# Shaping a minibinder against ATP synthase subunit delta

The starting design is a 64-residue minibinder with three helices, and the model cannot settle on how it sits against its target, ATP synthase subunit delta from Eubacteriales. All structures and binding effects here are computed, not measured.

Target sequence: MAKRVSSIYGNALFELAVEEKKMDALLSEVQTLQQILLENADLLSLLNHPEVSKIEKLDLLKNIFSGRASDEVLGFLSIIVEKDRQKDIPKIFEFFVDKAKEYKGIGKVKVVSATELSARQKEKLTKRLLETTKYTSFEVDYQIDPALLGGLIIRIEDRVLDSSLKTQIEKLSKGLSKLSLEKEGVVGVG

Starting design: MLSRRDRRRLEREFFAFLDEFEEAVDRGADSGLSDAEIFARFFDSGQYRRFLRFLRLYYRNRRR

Each variant mutates the binder and is compared with the current lead, the best design so far.

## Asp26 to Met

Problem: Does Asp26 to Met impair binding?

Solution: No, predicted binding is left intact. Helix 1 trades a negative charge for a flexible hydrophobic side chain, but the pose remains uncertain. The starting design stays the lead.

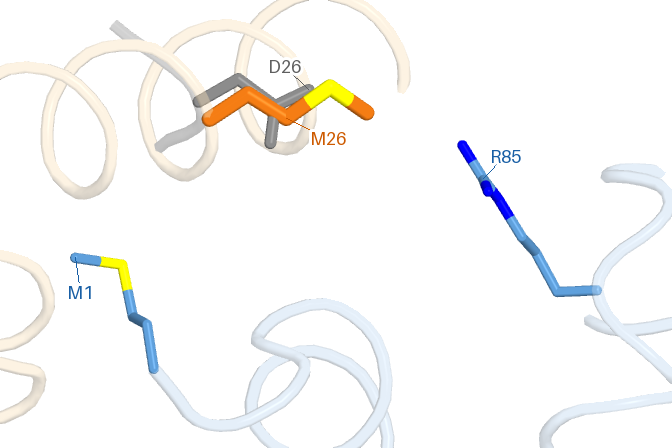
Asp26 to Met with target Met1 and Arg85, showing the old side chain in gray, the new in orange and target residues in blue. Here and below, any dashes link polar atoms that lie close in one sampled model; some don't hold up in repeat predictions, and the text doesn't count them.

## Tyr48 to His

Problem: Is Tyr48 to His deleterious to binding?

Solution: No, it is predicted to be neutral. A smaller ring on helix 3 leaves the docking unresolved, and the mutation is set aside.

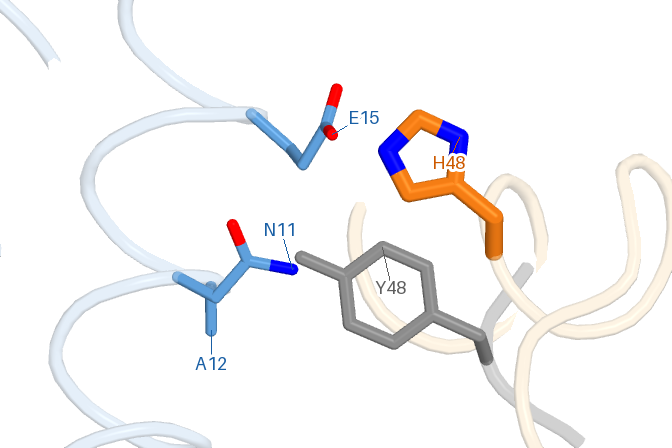
Tyr48 to His with target Asn11, Ala12 and Glu15.

## Phe15 to Leu, Val25 to Tyr, Leu33 to Phe and Ala36 to Met

Problem: How do these four mutations affect recognition of the target?

Solution: Predicted recognition suffers. They reshape hydrophobic side chains in helix 1, the following loop and helix 2. Neither design docks reliably, so contacts cannot explain the loss. All four are dropped.

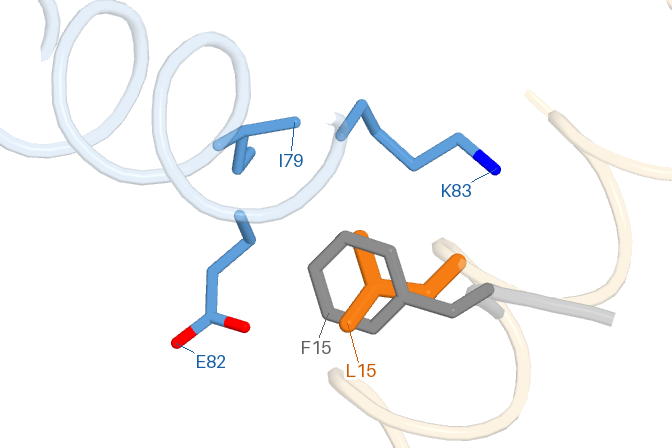
Phe15 to Leu with target Ile79, Glu82 and Lys83.

## Phe39 to Tyr

Problem: Is Phe39 to Tyr a neutral change?

Solution: Yes, it is predicted to be neutral. An added hydroxyl on helix 2 does not settle the pose, and Phe39 stays.

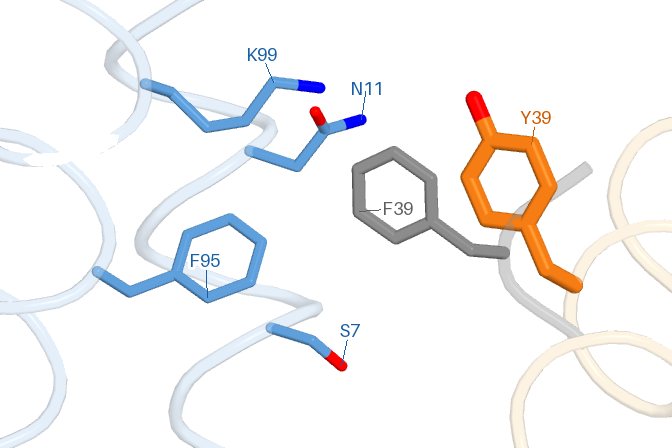
Phe39 to Tyr with target Ser7, Asn11, Phe95 and Lys99.

## Tyr59 to Leu

Problem: Does Tyr59 to Leu impair binding?

Solution: No, it greatly improves predicted binding. The binder now takes a defined pose, with Leu59 on helix 3 resting against target Gly75 and Ile79. Glycine has no side chain, so a neighbouring helix can approach closely, and leucine probably fits that space better than a long, polar-tipped tyrosine. This becomes the current lead.

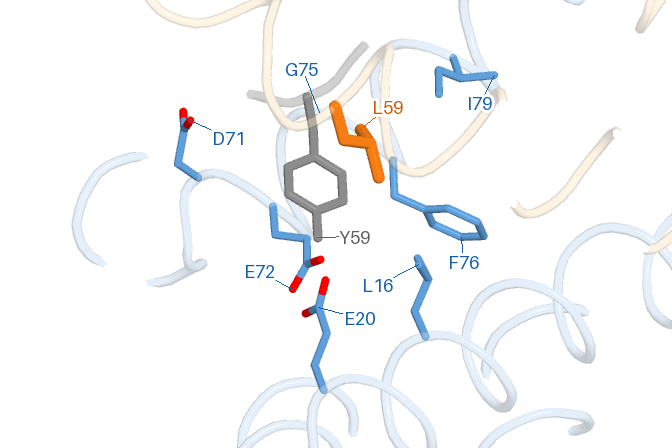
Tyr59 to Leu with target residues including Gly75, Phe76 and Ile79.

## Phe43 to Glu

Problem: Is Phe43 to Glu deleterious to binding?

Solution: No, the model finds it advantageous. Phe43 on helix 2 lies against target Ser7 and Ile8, whereas Glu43 makes no lasting contact. Meanwhile, binder Phe51 gains packing against target Tyr9. Removing the ring may let the binder seat differently. Glu43 is carried forward.

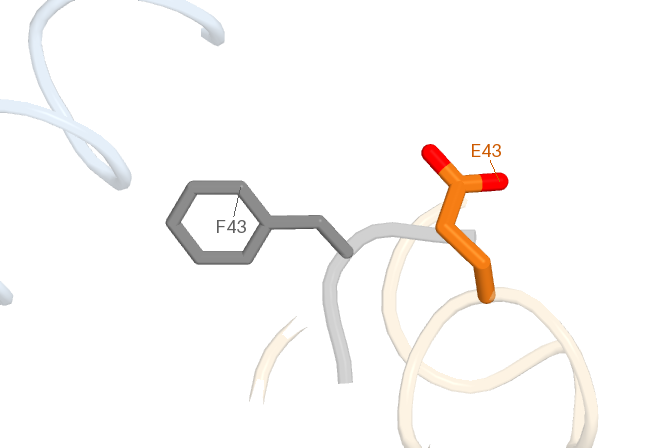
Phe43 to Glu, with the old binder laid onto the new pose and no target residue close enough to draw.

## Tyr48 to Lys

Problem: What does Tyr48 to Lys do to recognition?

Solution: Predicted recognition looks essentially the same. Tyr48 hydrogen-bonds to target Asn11 and the backbone of Ile8 and Ala12, while Lys48 forms a salt bridge with target Glu15 instead. Some packing is gained elsewhere, and binder Glu22 loses packing against target Lys83. The exchanges seem to balance, and Tyr48 stays.

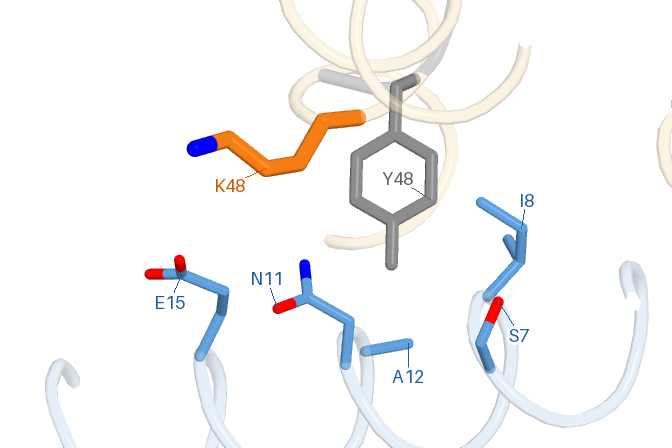
Tyr48 to Lys with target Ser7, Ile8, Asn11, Ala12 and Glu15.

## Asp35 to Glu, Ile38 to Gln, Leu52 to Lys and Leu55 to Met

Problem: Is this combination neutral for binding?

Solution: No, it is predicted to be highly detrimental. On helix 2, Glu35 loses the salt bridge Asp35 makes with target Arg4, although Gln38 gains a hydrogen bond there. On helix 3, Lys52 pairs with target Glu15 but gives up packing against Ala12, and Met55 shifts from target Leu16 to Ala12 and Phe76. Binder Glu43 also ends up near the like-charged Glu15.

The new polar contacts apparently cannot repay these costs, though no single mutation can be blamed. None is kept.

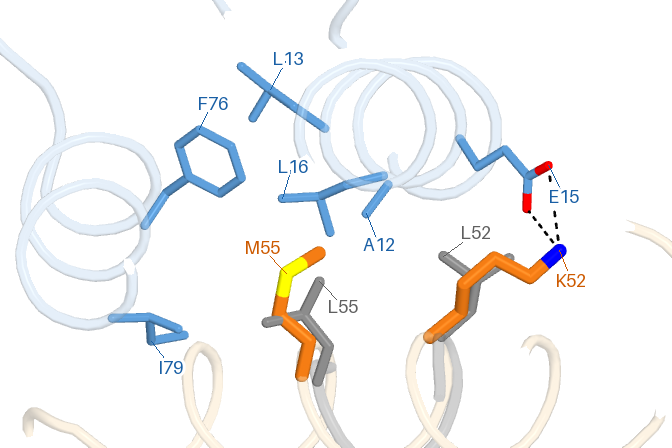
Leu55 to Met and Leu52 to Lys with target residues including Ala12, Glu15, Leu16 and Phe76.

## Phe21 to Tyr

Problem: Does Phe21 to Tyr impair binding?

Solution: Yes, predicted binding is impaired. Either ring on helix 1 meets target Ile8, but with tyrosine, binder Phe51 and Leu55 lose contact with target Tyr9 and Leu16 respectively. Binder Tyr48 also loses its hydrogen bond to Ile8. The hydroxyl may disturb a snug hydrophobic cluster, and Phe21 stays.

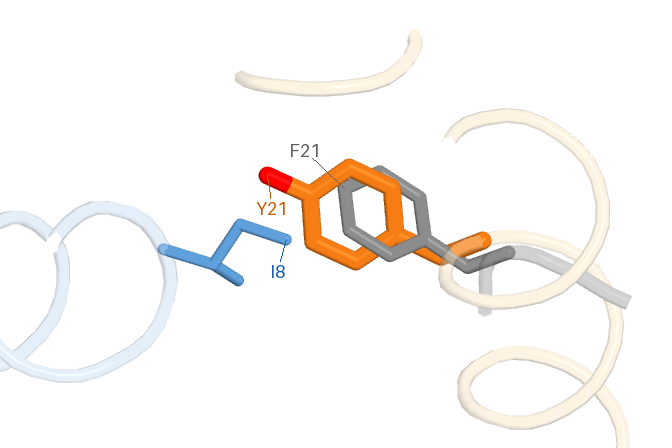
Phe21 to Tyr with target Ile8.

## Phe15 to Tyr, Asp19 to Gly, Arg56 to Ile and Tyr58 to His

Problem: Are these mutations deleterious together?

Solution: Yes, severely so in the prediction, and the binder loses its defined pose. In the lead, Phe15 covers target Ile79, Glu82 and Lys83, and Tyr58 also leans on Ile79. Asp19 and Arg56 form salt bridges with target Lys83 and Glu19 respectively. The variant removes both charges, alters both rings and adds a glycine that could loosen helix 1. Any of these might matter, and all are discarded.

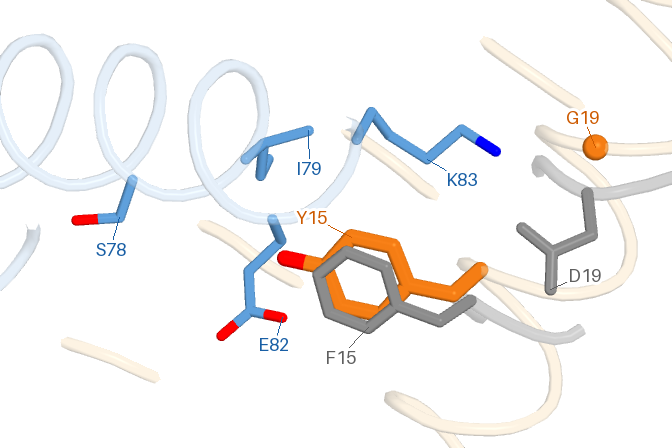
Phe15 to Tyr and Asp19 to Gly with target Ser78, Ile79, Glu82 and Lys83.

## Glu22 to His, Tyr48 to His, Arg56 to Lys and Arg63 to Lys

Problem: How does this set affect recognition?

Solution: Predicted recognition improves. His22 on helix 1 keeps the hydrogen bond to target Tyr9 and trades salt bridges with Lys83 and Arg85 for packing against all three. His48 gives up tyrosine's hydrogen bonds and only grazes target Glu15. Lys56 preserves the bridge to target Glu19, while Lys63 in the tail loses one to Asp71.

Elsewhere, binder Phe21 and Phe39 gain packing as Leu18, Val25 and Leu52 lose some. A better overall fit may outweigh the lost polar bonds, but this variant cannot apportion credit. All four enter the current lead.

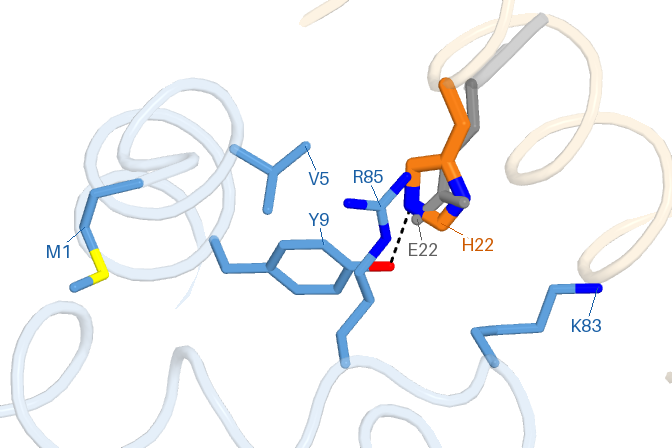
Glu22 to His with target residues including Tyr9, Lys83 and Arg85.

## Lys56 to Arg

Problem: Is returning Lys56 to Arg a neutral change?

Solution: No, it is predicted to be detrimental. Both side chains touch target Leu16 and pair with Glu19. With arginine, binder Leu52 moves from target Leu16 to Ala12, and His48 gains a hydrogen bond to target Asn11. These contacts do not clearly explain the loss, but the reversal isolates a preference for lysine in this design. Lys56 stays.

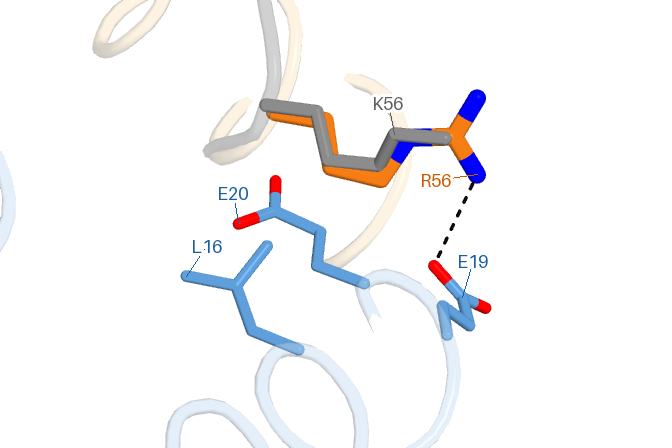
Lys56 to Arg with target Leu16, Glu19 and Glu20.

## Ala29 to Asp

Problem: Does Ala29 to Asp impair binding?

Solution: Yes, predicted binding is impaired. Ala29 on helix 1 touches target Arg4, and aspartate adds a salt bridge to it. Other contacts form too, but binder Asp35 loses packing against Arg4, and Phe21 parts from target Val5 and Tyr9. The new charge may pull the binder out of its better seating. Ala29 stays.

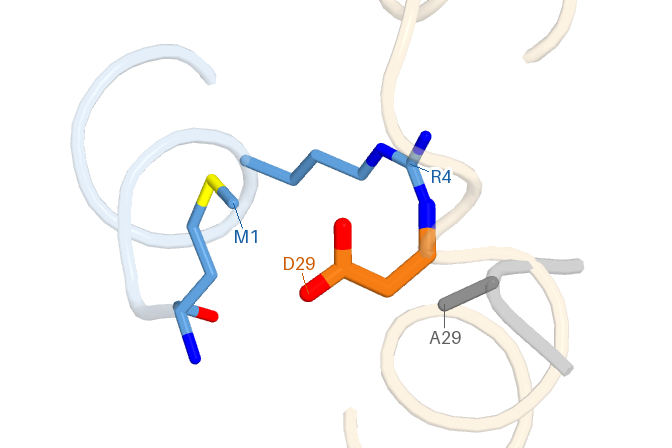
Ala29 to Asp with target Met1 and Arg4.

## Leu18 to Ile

Problem: Is Leu18 to Ile deleterious to binding?

Solution: No, it is predicted to be advantageous. Both isomers on helix 1 lie against target Lys83, and binder Phe21 loses its contact with target Val5. The contacts offer no clear reason for the gain, though isoleucine's branching may fit better. Ile18 joins the current lead.

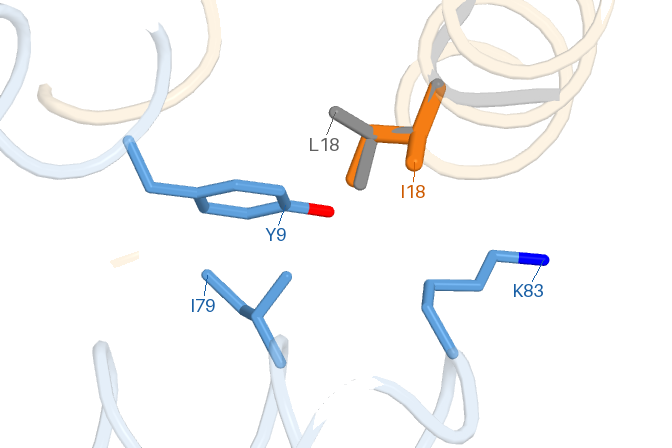
Leu18 to Ile with target Tyr9, Ile79 and Lys83.

## Phe14 to Arg, Phe21 to Asn, Val25 to Ile and Leu55 to Tyr

Problem: What do these mutations do to recognition?

Solution: Predicted recognition suffers badly, and the docking becomes uncertain. In the lead, Phe14 meets target Ile79, Phe21 meets Ile8 and Tyr9, Val25 meets Arg4, and Leu55 meets Ala12 and Phe76. Replacing two rings with polar groups while enlarging the other two side chains probably disrupts the hydrophobic face. The effects cannot be separated, and none of the mutations is kept.

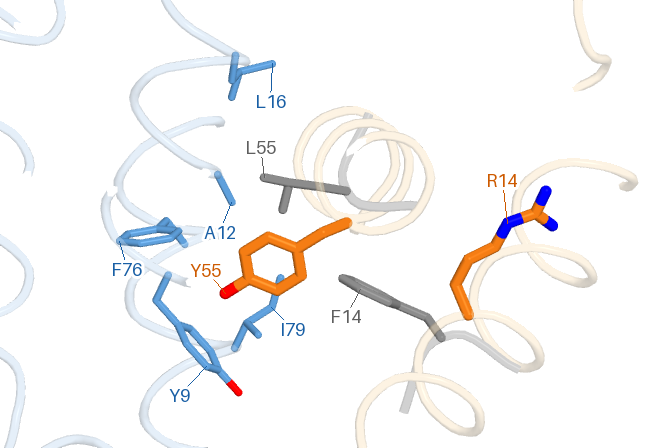
Leu55 to Tyr and Phe14 to Arg with target Tyr9, Ala12, Leu16, Phe76 and Ile79.

## Arg64 to His

Problem: Is Arg64 to His a neutral change?

Solution: Yes, it is predicted to be neutral. At the binder's last position, a salt bridge with target Asp71 becomes a hydrogen bond, which seems to serve about equally well. Arg64 stays.

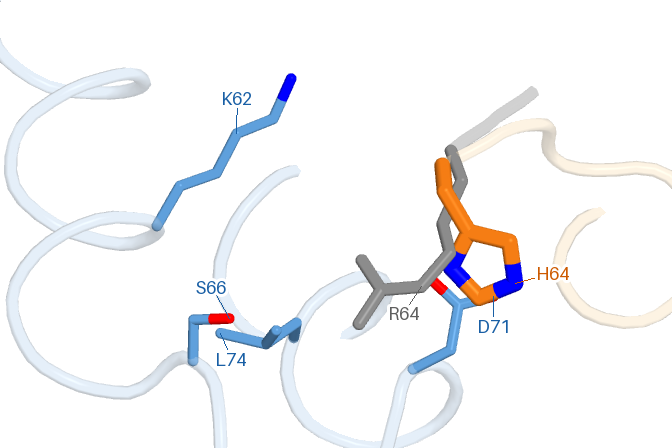
Arg64 to His with target Lys62, Ser66, Asp71 and Leu74.

## What this target wants

The best design carries Ile18, His22, Glu43, His48, Lys56, Leu59 and Lys63. Its predicted binding is far better than the starting design's, and its modelled interface is confident.

Final design: MLSRRDRRRLEREFFAFIDEFHEAVDRGADSGLSDAEIFARFEDSGQHRRFLRFLKLYLRNRKR

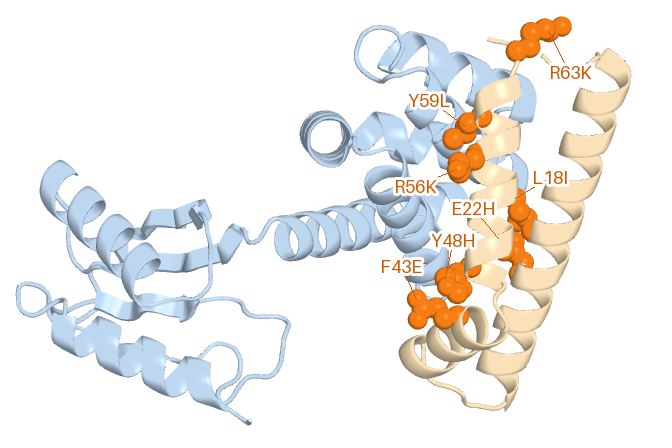
The final complex, with the target pale blue, the binder pale orange and side chains that differ from the start as orange spheres.

The predictions favor a hydrophobic face spanning two helical stretches of the target. Binder Phe21, Phe39, Phe42 and Phe51 gather around target Ile8, while Leu52 and Leu55 cover Ala12, Leu16 and Phe76 between them. Phe14, Phe15 and Tyr58 surround target Ile79. The clearest preference is for leucine over tyrosine at binder position 59, against target Gly75. Isoleucine is favored over leucine at 18.

Around that face, the modelled interface pairs opposite charges: binder Asp19 with target Lys83, Asp35 with Arg4, Lys56 with Glu19, and Arg62 and Arg64 with Asp71. Binder His22 supplies a hydrogen bond to target Tyr9, and positions 48 and 64 tolerate other polar side chains.

The predictions argue against tyrosine at binder position 21, phenylalanine at 43, aspartate at 29 and arginine in place of Lys56. They also discourage making several interface hydrophobes polar at once, or adding a salt bridge at the expense of existing packing.